# Building a nanobody interface on a tRNA-binding domain protein

The target is a tRNA-binding domain-containing protein from Myxococcota; the sequence may be one domain of it. The binder is a nanobody, numbered here sequentially along its chain. Structures and outcomes alike are computed, and no experiment has yet tested any of these effects.

Target sequence: MPFDDFARLDLRIGVVASAERVKKKDRLLDLRVDTGDGAPRRIISGIAASYAPEELVGKRVVVLCNLPPRDFGKGLVSEGMLLTAEVDGRVRTITVEDAAPGTPVL

Starting binder: QVQLQESGGGLVQAGGSLRLSCAASGSTISRHHTTWYRQAPGKQREWVATMLTSGSTYYASSVEGRFTLSRDNAKNTVYLQMNSLKPEDTAVYYCNLKRGSTNYWGQGTQVTVSS

Structure prediction before any mutation:
């Protein structure tokens, strides 16, 4: 993969403004994430087995912002993708302390 | 032990204003992220606004520019100032506190906006 392909990814630091469980979809969380570009983005993410919603509010996360919107059913439209790593069989968010929302990830 | 009491709801004409209060007892409100949600009959609960412990505020696009959060630490209370109210803002408004392993809810206050 050429470096220019990587450079086209719009990866940013976001701040989680809200987190809730999705009714009848136990693996999903419904997040509102400030990526520095207006009202927070809605991000639907399959991390509920690893995180309670209350752990995530205020947390810095990494978001890929330039994916097409994805519908998870019933109007649950995600406006980006939360990046994670798997550590010891658990999904973990990626974070940078005190980075401002919208800070590019390079 | 932590209790949240929402107040300030009521009936108001379209274009009017209300100020909701979320008063906490048994915990210090500024140590938590405070979120307002609302739920209209027959609809899913909707995120409205959040104040983080830092004081940073975020708003849903449907209310941005019309609703404003503030906090009075001496009264242990977070306020939601709602201006330019529309019939679509009619709902029960809930206050929520989150931090770490804690997740506390109030019982809600009704807001009704008539045309």
């Amino acid at each position: 993969m050429p470096f220019d392909d990587f450079a086209r990814l719009d990866l940013r630091i976001g701040v989680v403004a809200s987190a809730e469980r999705v009714k009848k979809k136990d693996r999903l969380l419904d997040l509102r994430v400030d990526t520095g570009d207006g009202a927070p983005r809605r991000i639907i993410s399959g991390i509920a087995a690893s995180y309670a919603p209350e752990e995530l509010v205020g947390k810095r996360v990494v978001v890929l912002c330039n994916l097409p919107p994805r519908d998870f059913g019933k109007g649950l439209v995600s406006e980006g993708m939360l990046l994670t790593a798997e550590v010891d069989g658990r999904v973990r968010t990626i974070t940078v302390e005190d980075a401002a929302p919208g800070t590019p990830v390079l | 032990q932590v209790q949240l009491q929402e107040s300030g709801g009521g009936l108001v004409q379209a274009g009017g204003s209300l100020r909701l209060s979320c008063a906490a007892s048994g915990s210090t409100i500024s140590r938590h992220h405070t979120t307002w949600y609302r739920q209209a009959p027959g609809k899913q609960r909707e995120w409205v606004a959040t104040m983080l412990t830092s004081g940073s505020t975020y708003y849903a696009s449907s209310v941005e520019g019309r609703f404003t959060l503030s906090r009075d630490n001496a009264k242990n209370t977070v306020y939601l100032q709602m201006n330019s109210l529309k019939p679509e803002d009619t709902a029960v408004y809930y206050c929520n506190l989150k931090r770490g392993s804690t997740n506390y809810w109030g019982q809600g206050t009704q807001v009704t906006v008539s045309s």

The starting design sits across target strands around V15 to E20, R32 to D34 and G58, and reaches a short helix at P53 to E55. In CDR1, H33 hydrogen-bonds to the backbone of V57. In CDR2, T50 does the same to A17, L52 rests on G58, and Y58 covers A17, D34 and P40 while hydrogen-bonding to D34. In CDR3, K98 lies over P53 and E54, the backbone of G100 pairs with that of E55, and N103 hydrogen-bonds to E54. Framework residues help too: R45 forms a salt bridge with E20, Y37 hydrogen-bonds to S18, and W47 covers S18, R32 and P40.

Each round tests one or more replacements on the parent, the best design so far.

## 1. Positions 58 and 100

Do Y to I at position 58 and G to V at position 100 together give the target a stronger partner than the parent? No, a far weaker one is predicted, and the parent stays. Y58 offers the target a broad ring and a hydrogen bond to D34; G100 contributes a backbone pairing with E55. The variant is no longer placed with confidence, so its contacts can't be read. Losing the aromatic ring at 58 may contribute, but the two changes can't be separated.

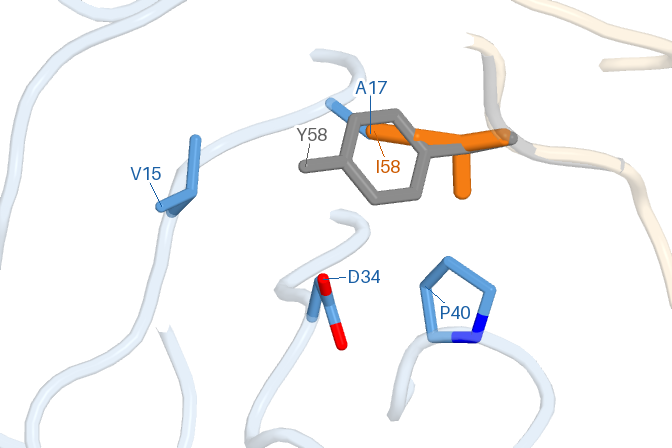
Y58I laid onto the earlier design's pose, with the old side chain gray, the new one orange and target residues V15, A17, D34 and P40 blue. Dashes in these pictures mark polar contacts in a single prediction; the text goes by what most predictions agree on, which may be fewer bonds.

## 2. Positions 50 and 99

Do T to I at position 50 and R to P at position 99 confer improved recognition of the target? No; recognition is predicted to worsen greatly, and the parent is unchanged. T50, in CDR2, hydrogen-bonds to the backbone of A17, while R99, in CDR3, only grazes E54. The predicted complex becomes unreliable. An I side chain can't form a hydrogen bond, which may be part of the cost, though P99 could share the blame.

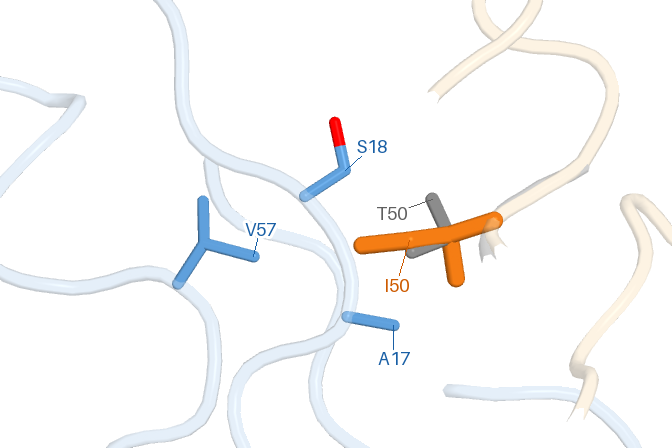
T50I laid onto the earlier design's pose, with target residues A17, S18 and V57.

## 3. Positions 100, 101 and 103

Is the effect on affinity positive, negative or null when CDR3 takes G to M at position 100, S to G at 101 and N to S at 103? Strongly negative, by prediction; the parent stands. Before the change, G100 pairs through its backbone with E55, S101 lightly touches E54, and N103 hydrogen-bonds to E54 and lies against it. Afterwards no dependable arrangement emerges. S is smaller than N and may cover E54 less well, but three changes at once leave the cause open.

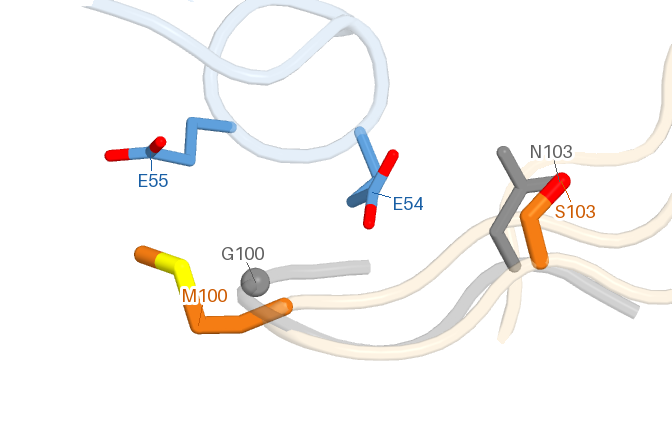
G100M and N103S beside target residues E54 and E55.

## 4. Positions 58 and 102

Does pairing Y to S at position 58 with T to Q at position 102 make a stronger partner for the target? No, a much weaker one is predicted, so neither replacement is kept. Y58 spans A17, D34 and P40; T102, in CDR3, has only a glancing contact with E54. The variant's placement can't be trusted. S is far smaller than Y and has no ring to cover that surface, a plausible reason, although Q102 is not ruled out.

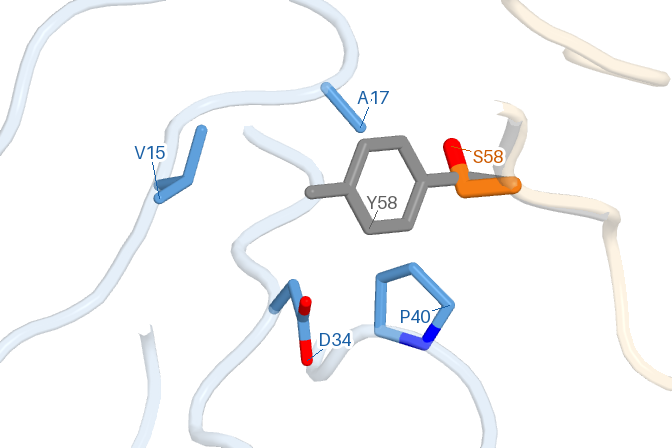
Y58S laid onto the earlier design's pose, with target residues V15, A17, D34 and P40.

## 5. Positions 35, 52 and 100

Is recognition of the target improved by T to Y at position 35, L to D at 52 and G to K at 100? No; it is predicted to be far worse, and the parent carries on. T35, in CDR1, brushes A17; L52, in CDR2, rests on G58; G100 makes its backbone pairing with E55. None of these contacts can be followed into the variant. D52 puts a charge where a greasy side chain sat, which may hurt, but the trio can't be untangled.

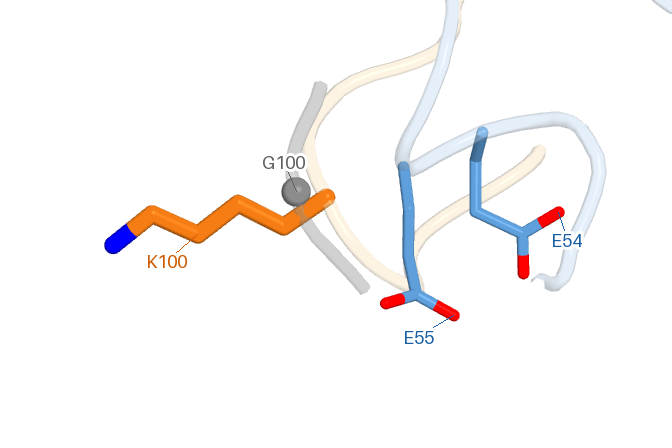
G100K laid onto the earlier design's pose, with target residues E54 and E55.

## 6. Positions 50 and 101

What do T to E at position 50 and S to N at position 101 do to affinity: positive, negative or null? Negative, and by a wide margin, in the prediction. The parent keeps T50, with its hydrogen bond to the backbone of A17, and S101, which lightly touches E54. With both replaced, the interface is not reliably predicted. E is larger than T and charged, so it may suit this close contact poorly; N101's share is unknown.

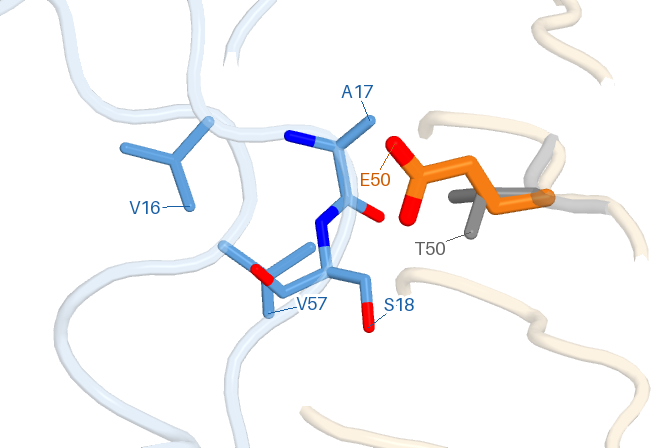
T50E laid onto the earlier design's pose, with target residues V16, A17, S18 and V57.

## 7. Position 52

Is the target given a stronger partner by L to F at position 52? No, a far weaker one is predicted, and L52 stays in the parent. This is a single replacement, so the loss belongs to it. L52 lies on G58; with F there, the binder has no trustworthy placement. F is still hydrophobic, so greasiness alone is evidently not enough. The ring's different size and shape may be the problem.

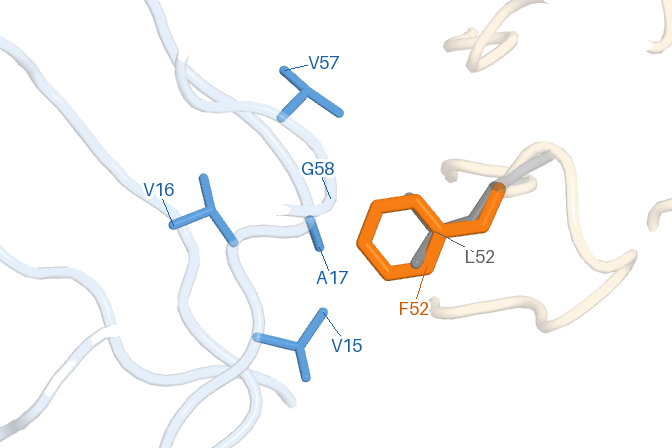
L52F laid onto the earlier design's pose, with target residues V15, V16, A17, V57 and G58.

## 8. Positions 56 and 100

Do S to T at position 56 and G to R at position 100 improve recognition of the target? Yes, recognition is predicted to improve, and both replacements join the parent. Position 56, in CDR2, has no steady target contact before or after. At 100, the backbone pairing with E55 gives way to light contact with E54 and E55. R's positive charge near two acidic residues may help, though the pair was not tested apart.

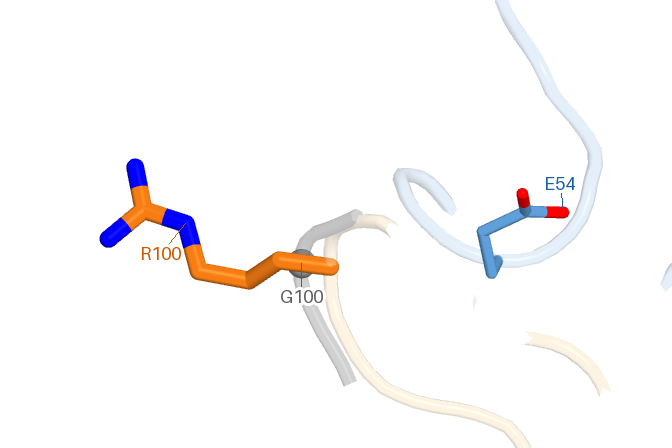
G100R beside target residue E54.

## 9. Positions 98 and 101

Is the effect of K to R at position 98 with S to I at position 101 positive, negative or null for affinity? Strongly negative, as predicted, so the parent remains. In it, K98 hydrogen-bonds to the backbone of A19 and lies over P53 and E54, while S101 just meets E54. The variant yields no reliable interface. R keeps the positive charge, so loss of charge can't be the reason; the contacts don't show which replacement does the harm.

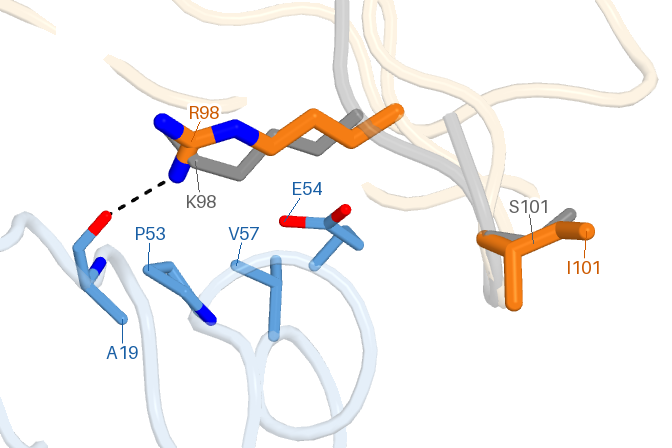
K98R and S101I beside target residues A19, P53, E54 and V57.

## 10. Position 99

Does R to Y at position 99 turn the parent into a stronger partner for the target? Yes, a stronger one is predicted, and Y99 is carried forward. The gain belongs to this one replacement in CDR3. Yet R99 only skims E54, and Y99 does the same, so the listed contacts don't explain the improvement.

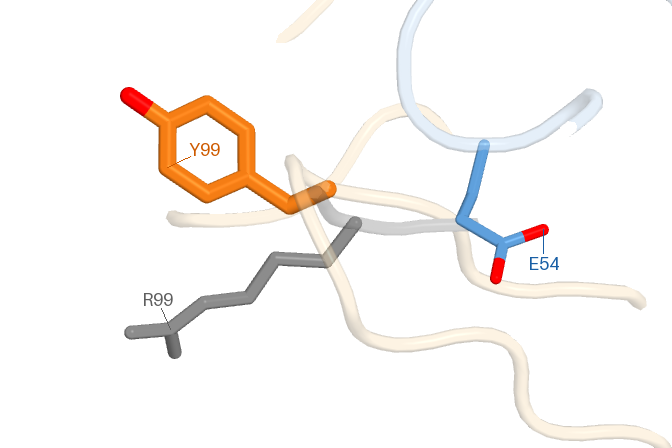
R99Y beside target residue E54.

## 11. Position 32

Does H to Y at position 32 confer improved recognition? No; recognition is predicted to be about the same, and the parent keeps H32. This CDR1 residue has no steady contact with the target, and neither does its replacement. A side chain that stays clear of the partner has little obvious way to change the interface.

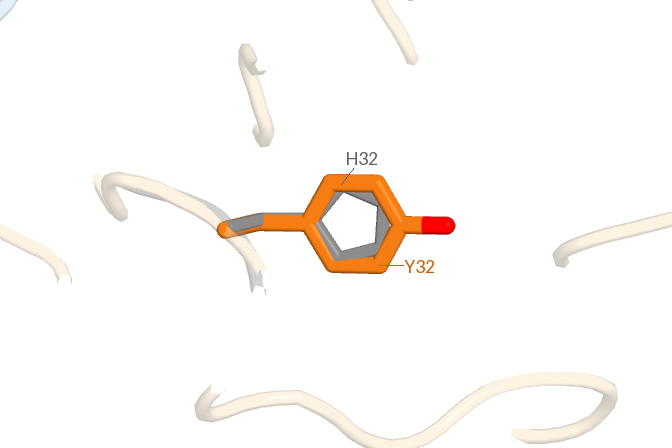
H32Y, with no target residue close enough to be drawn.

## 12. Position 100

Is swapping R to L at position 100 positive, negative or null for affinity? Negative, by prediction, and R100 stays. In the parent, the backbone of R100 pairs with that of E55. L100 keeps this and adds a backbone pairing with E54, yet the design still falls behind. L has no charge to offer the acidic E54 and E55, which may outweigh the extra backbone bond.

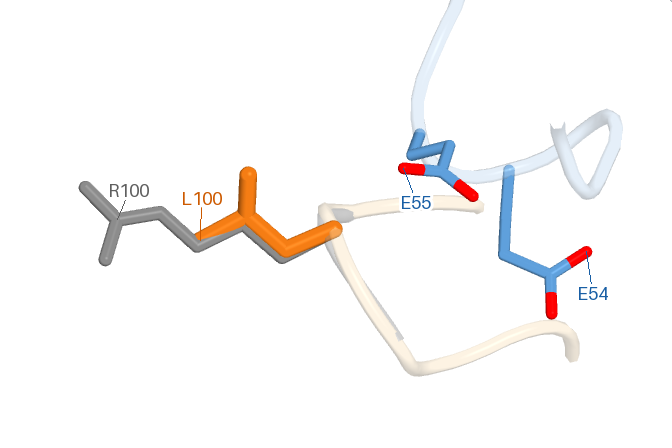
R100L beside target residues E54 and E55.

## 13. Positions 35, 58 and 100

Do T to L at position 35, Y to F at 58 and R to K at 100 together give the target a stronger partner? Yes, a stronger one is predicted, and all three enter the parent. L35 now lies against S18, where T35 only brushed A17. F58 gives up the hydrogen bond to D34 but keeps A17, D34 and P40 covered and adds V15. K100 retains both the positive charge and the backbone pairing with E55. Elsewhere, Y37 gains a hydrogen bond to E20 and K98 a salt bridge with it. More hydrophobic cover may help, but no single replacement can claim the gain.

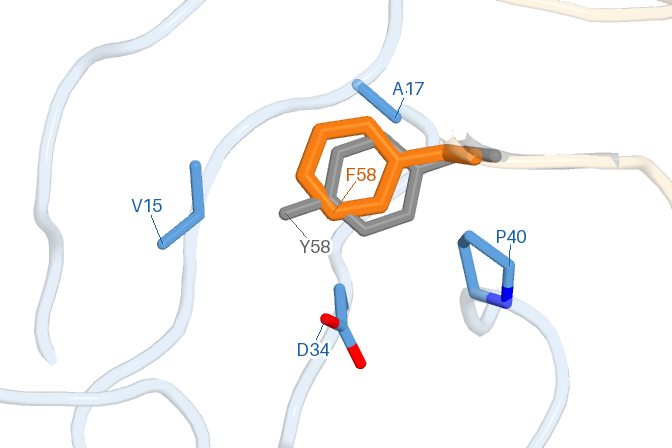
Y58F beside target residues V15, A17, D34 and P40.

## 14. Positions 33, 59 and 103

Is recognition improved by H to Y at position 33, Y to I at 59 and N to Q at 103? No; it is predicted to worsen sharply, and the parent is retained. H33 hydrogen-bonds to the backbone of V57, Y59 lightly touches A39 and P40, and N103 hydrogen-bonds to E54. The prediction loses its grip on the complex. Q is longer than N and may fit less well against E54, but any of the three could be responsible.

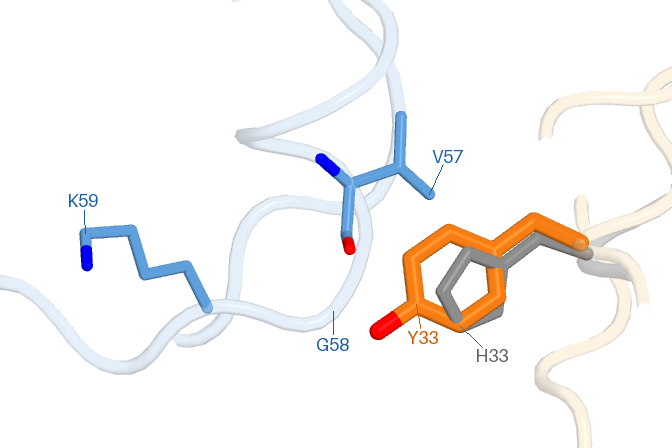
H33Y laid onto the earlier design's pose, with target residues V57, G58 and K59.

## 15. Position 50

Positive, negative or null: what is the effect on affinity of T to Q at position 50? Strongly negative, the prediction says, so T50 remains. The replacement stands alone, and the arrangement around A17 is no longer confidently predicted. Q can still hydrogen-bond, so polarity alone does not suffice; its greater length may be what this spot can't accommodate.

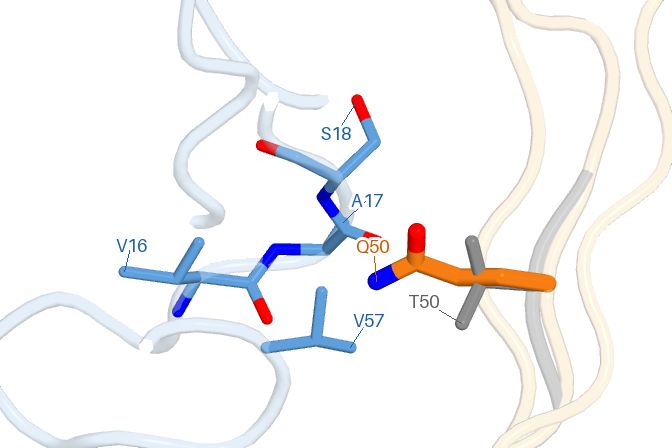
T50Q laid onto the earlier design's pose, with target residues V16, A17, S18 and V57.

## 16. Position 52

Does L to M at position 52 make a stronger partner than the parent? No, a far weaker one is predicted, and L52 is kept. Again there is only one replacement, and again the binder can't be placed securely over G58. M is hydrophobic and close to L in size, so the branched shape of L may matter here.

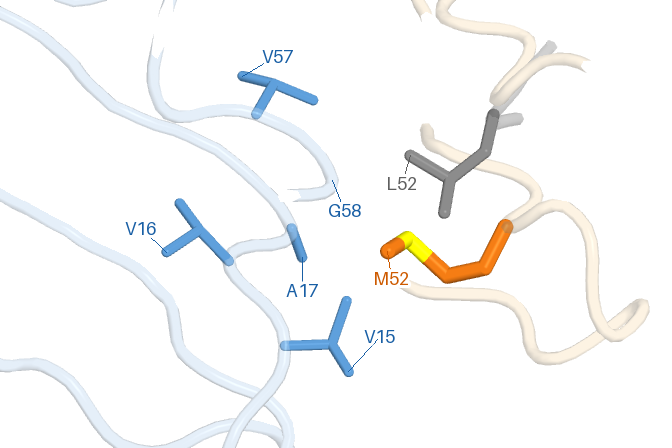
L52M beside target residues V15, V16, A17, V57 and G58.

## The final design and what this target wants

The parent left after round 13 is the overall best, predicted to be far better than the start. It carries L35, T56, F58, Y99 and K100.

Final binder: QVQLQESGGGLVQAGGSLRLSCAASGSTISRHHTLWYRQAPGKQREWVATMLTSGTTFYASSVEGRFTLSRDNAKNTVYLQMNSLKPEDTAVYYCNLKYKSTNYWGQGTQVTVSS

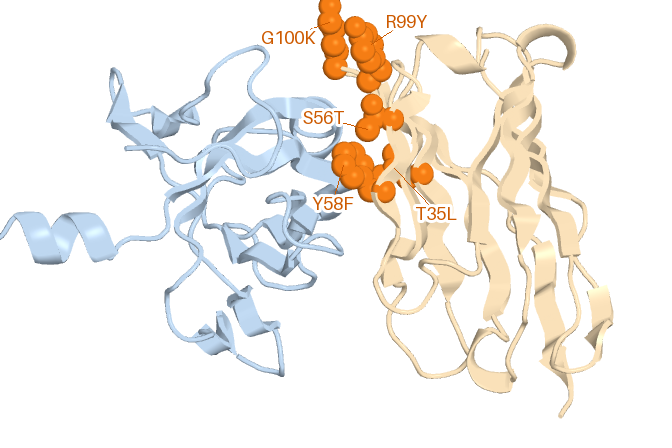
The whole final complex, target pale blue and binder pale orange, with the side chains that differ from the start as orange spheres.

The predictions favor keeping T at 50, against A17, and L at 52, against G58. Single replacements at each cost heavily, even when they preserve polarity or greasiness. Position 58 appears to want an aromatic ring over V15, A17, D34 and P40: F arrives in a winning set, while I and S appear only in losing ones.

Near E54 and E55, a positive charge at 100 looks useful. R beats L directly, and K succeeds in one combination but fails in another that also disturbs L52. Y at 99 is favored over R, for reasons the contacts don't reveal. K98, which finally pairs with E20, and N103, which holds E54, are best left alone, as is H33 at V57, though their replacements were only tried in company. L35 and the framework residues Y37, W47 and W105 complete the predicted contact surface.

What to avoid, then, is resizing the side chains at 50 and 52, removing the ring at 58, or placing an uncharged residue at 100. Position 32, clear of the target, offers little to gain from H to Y.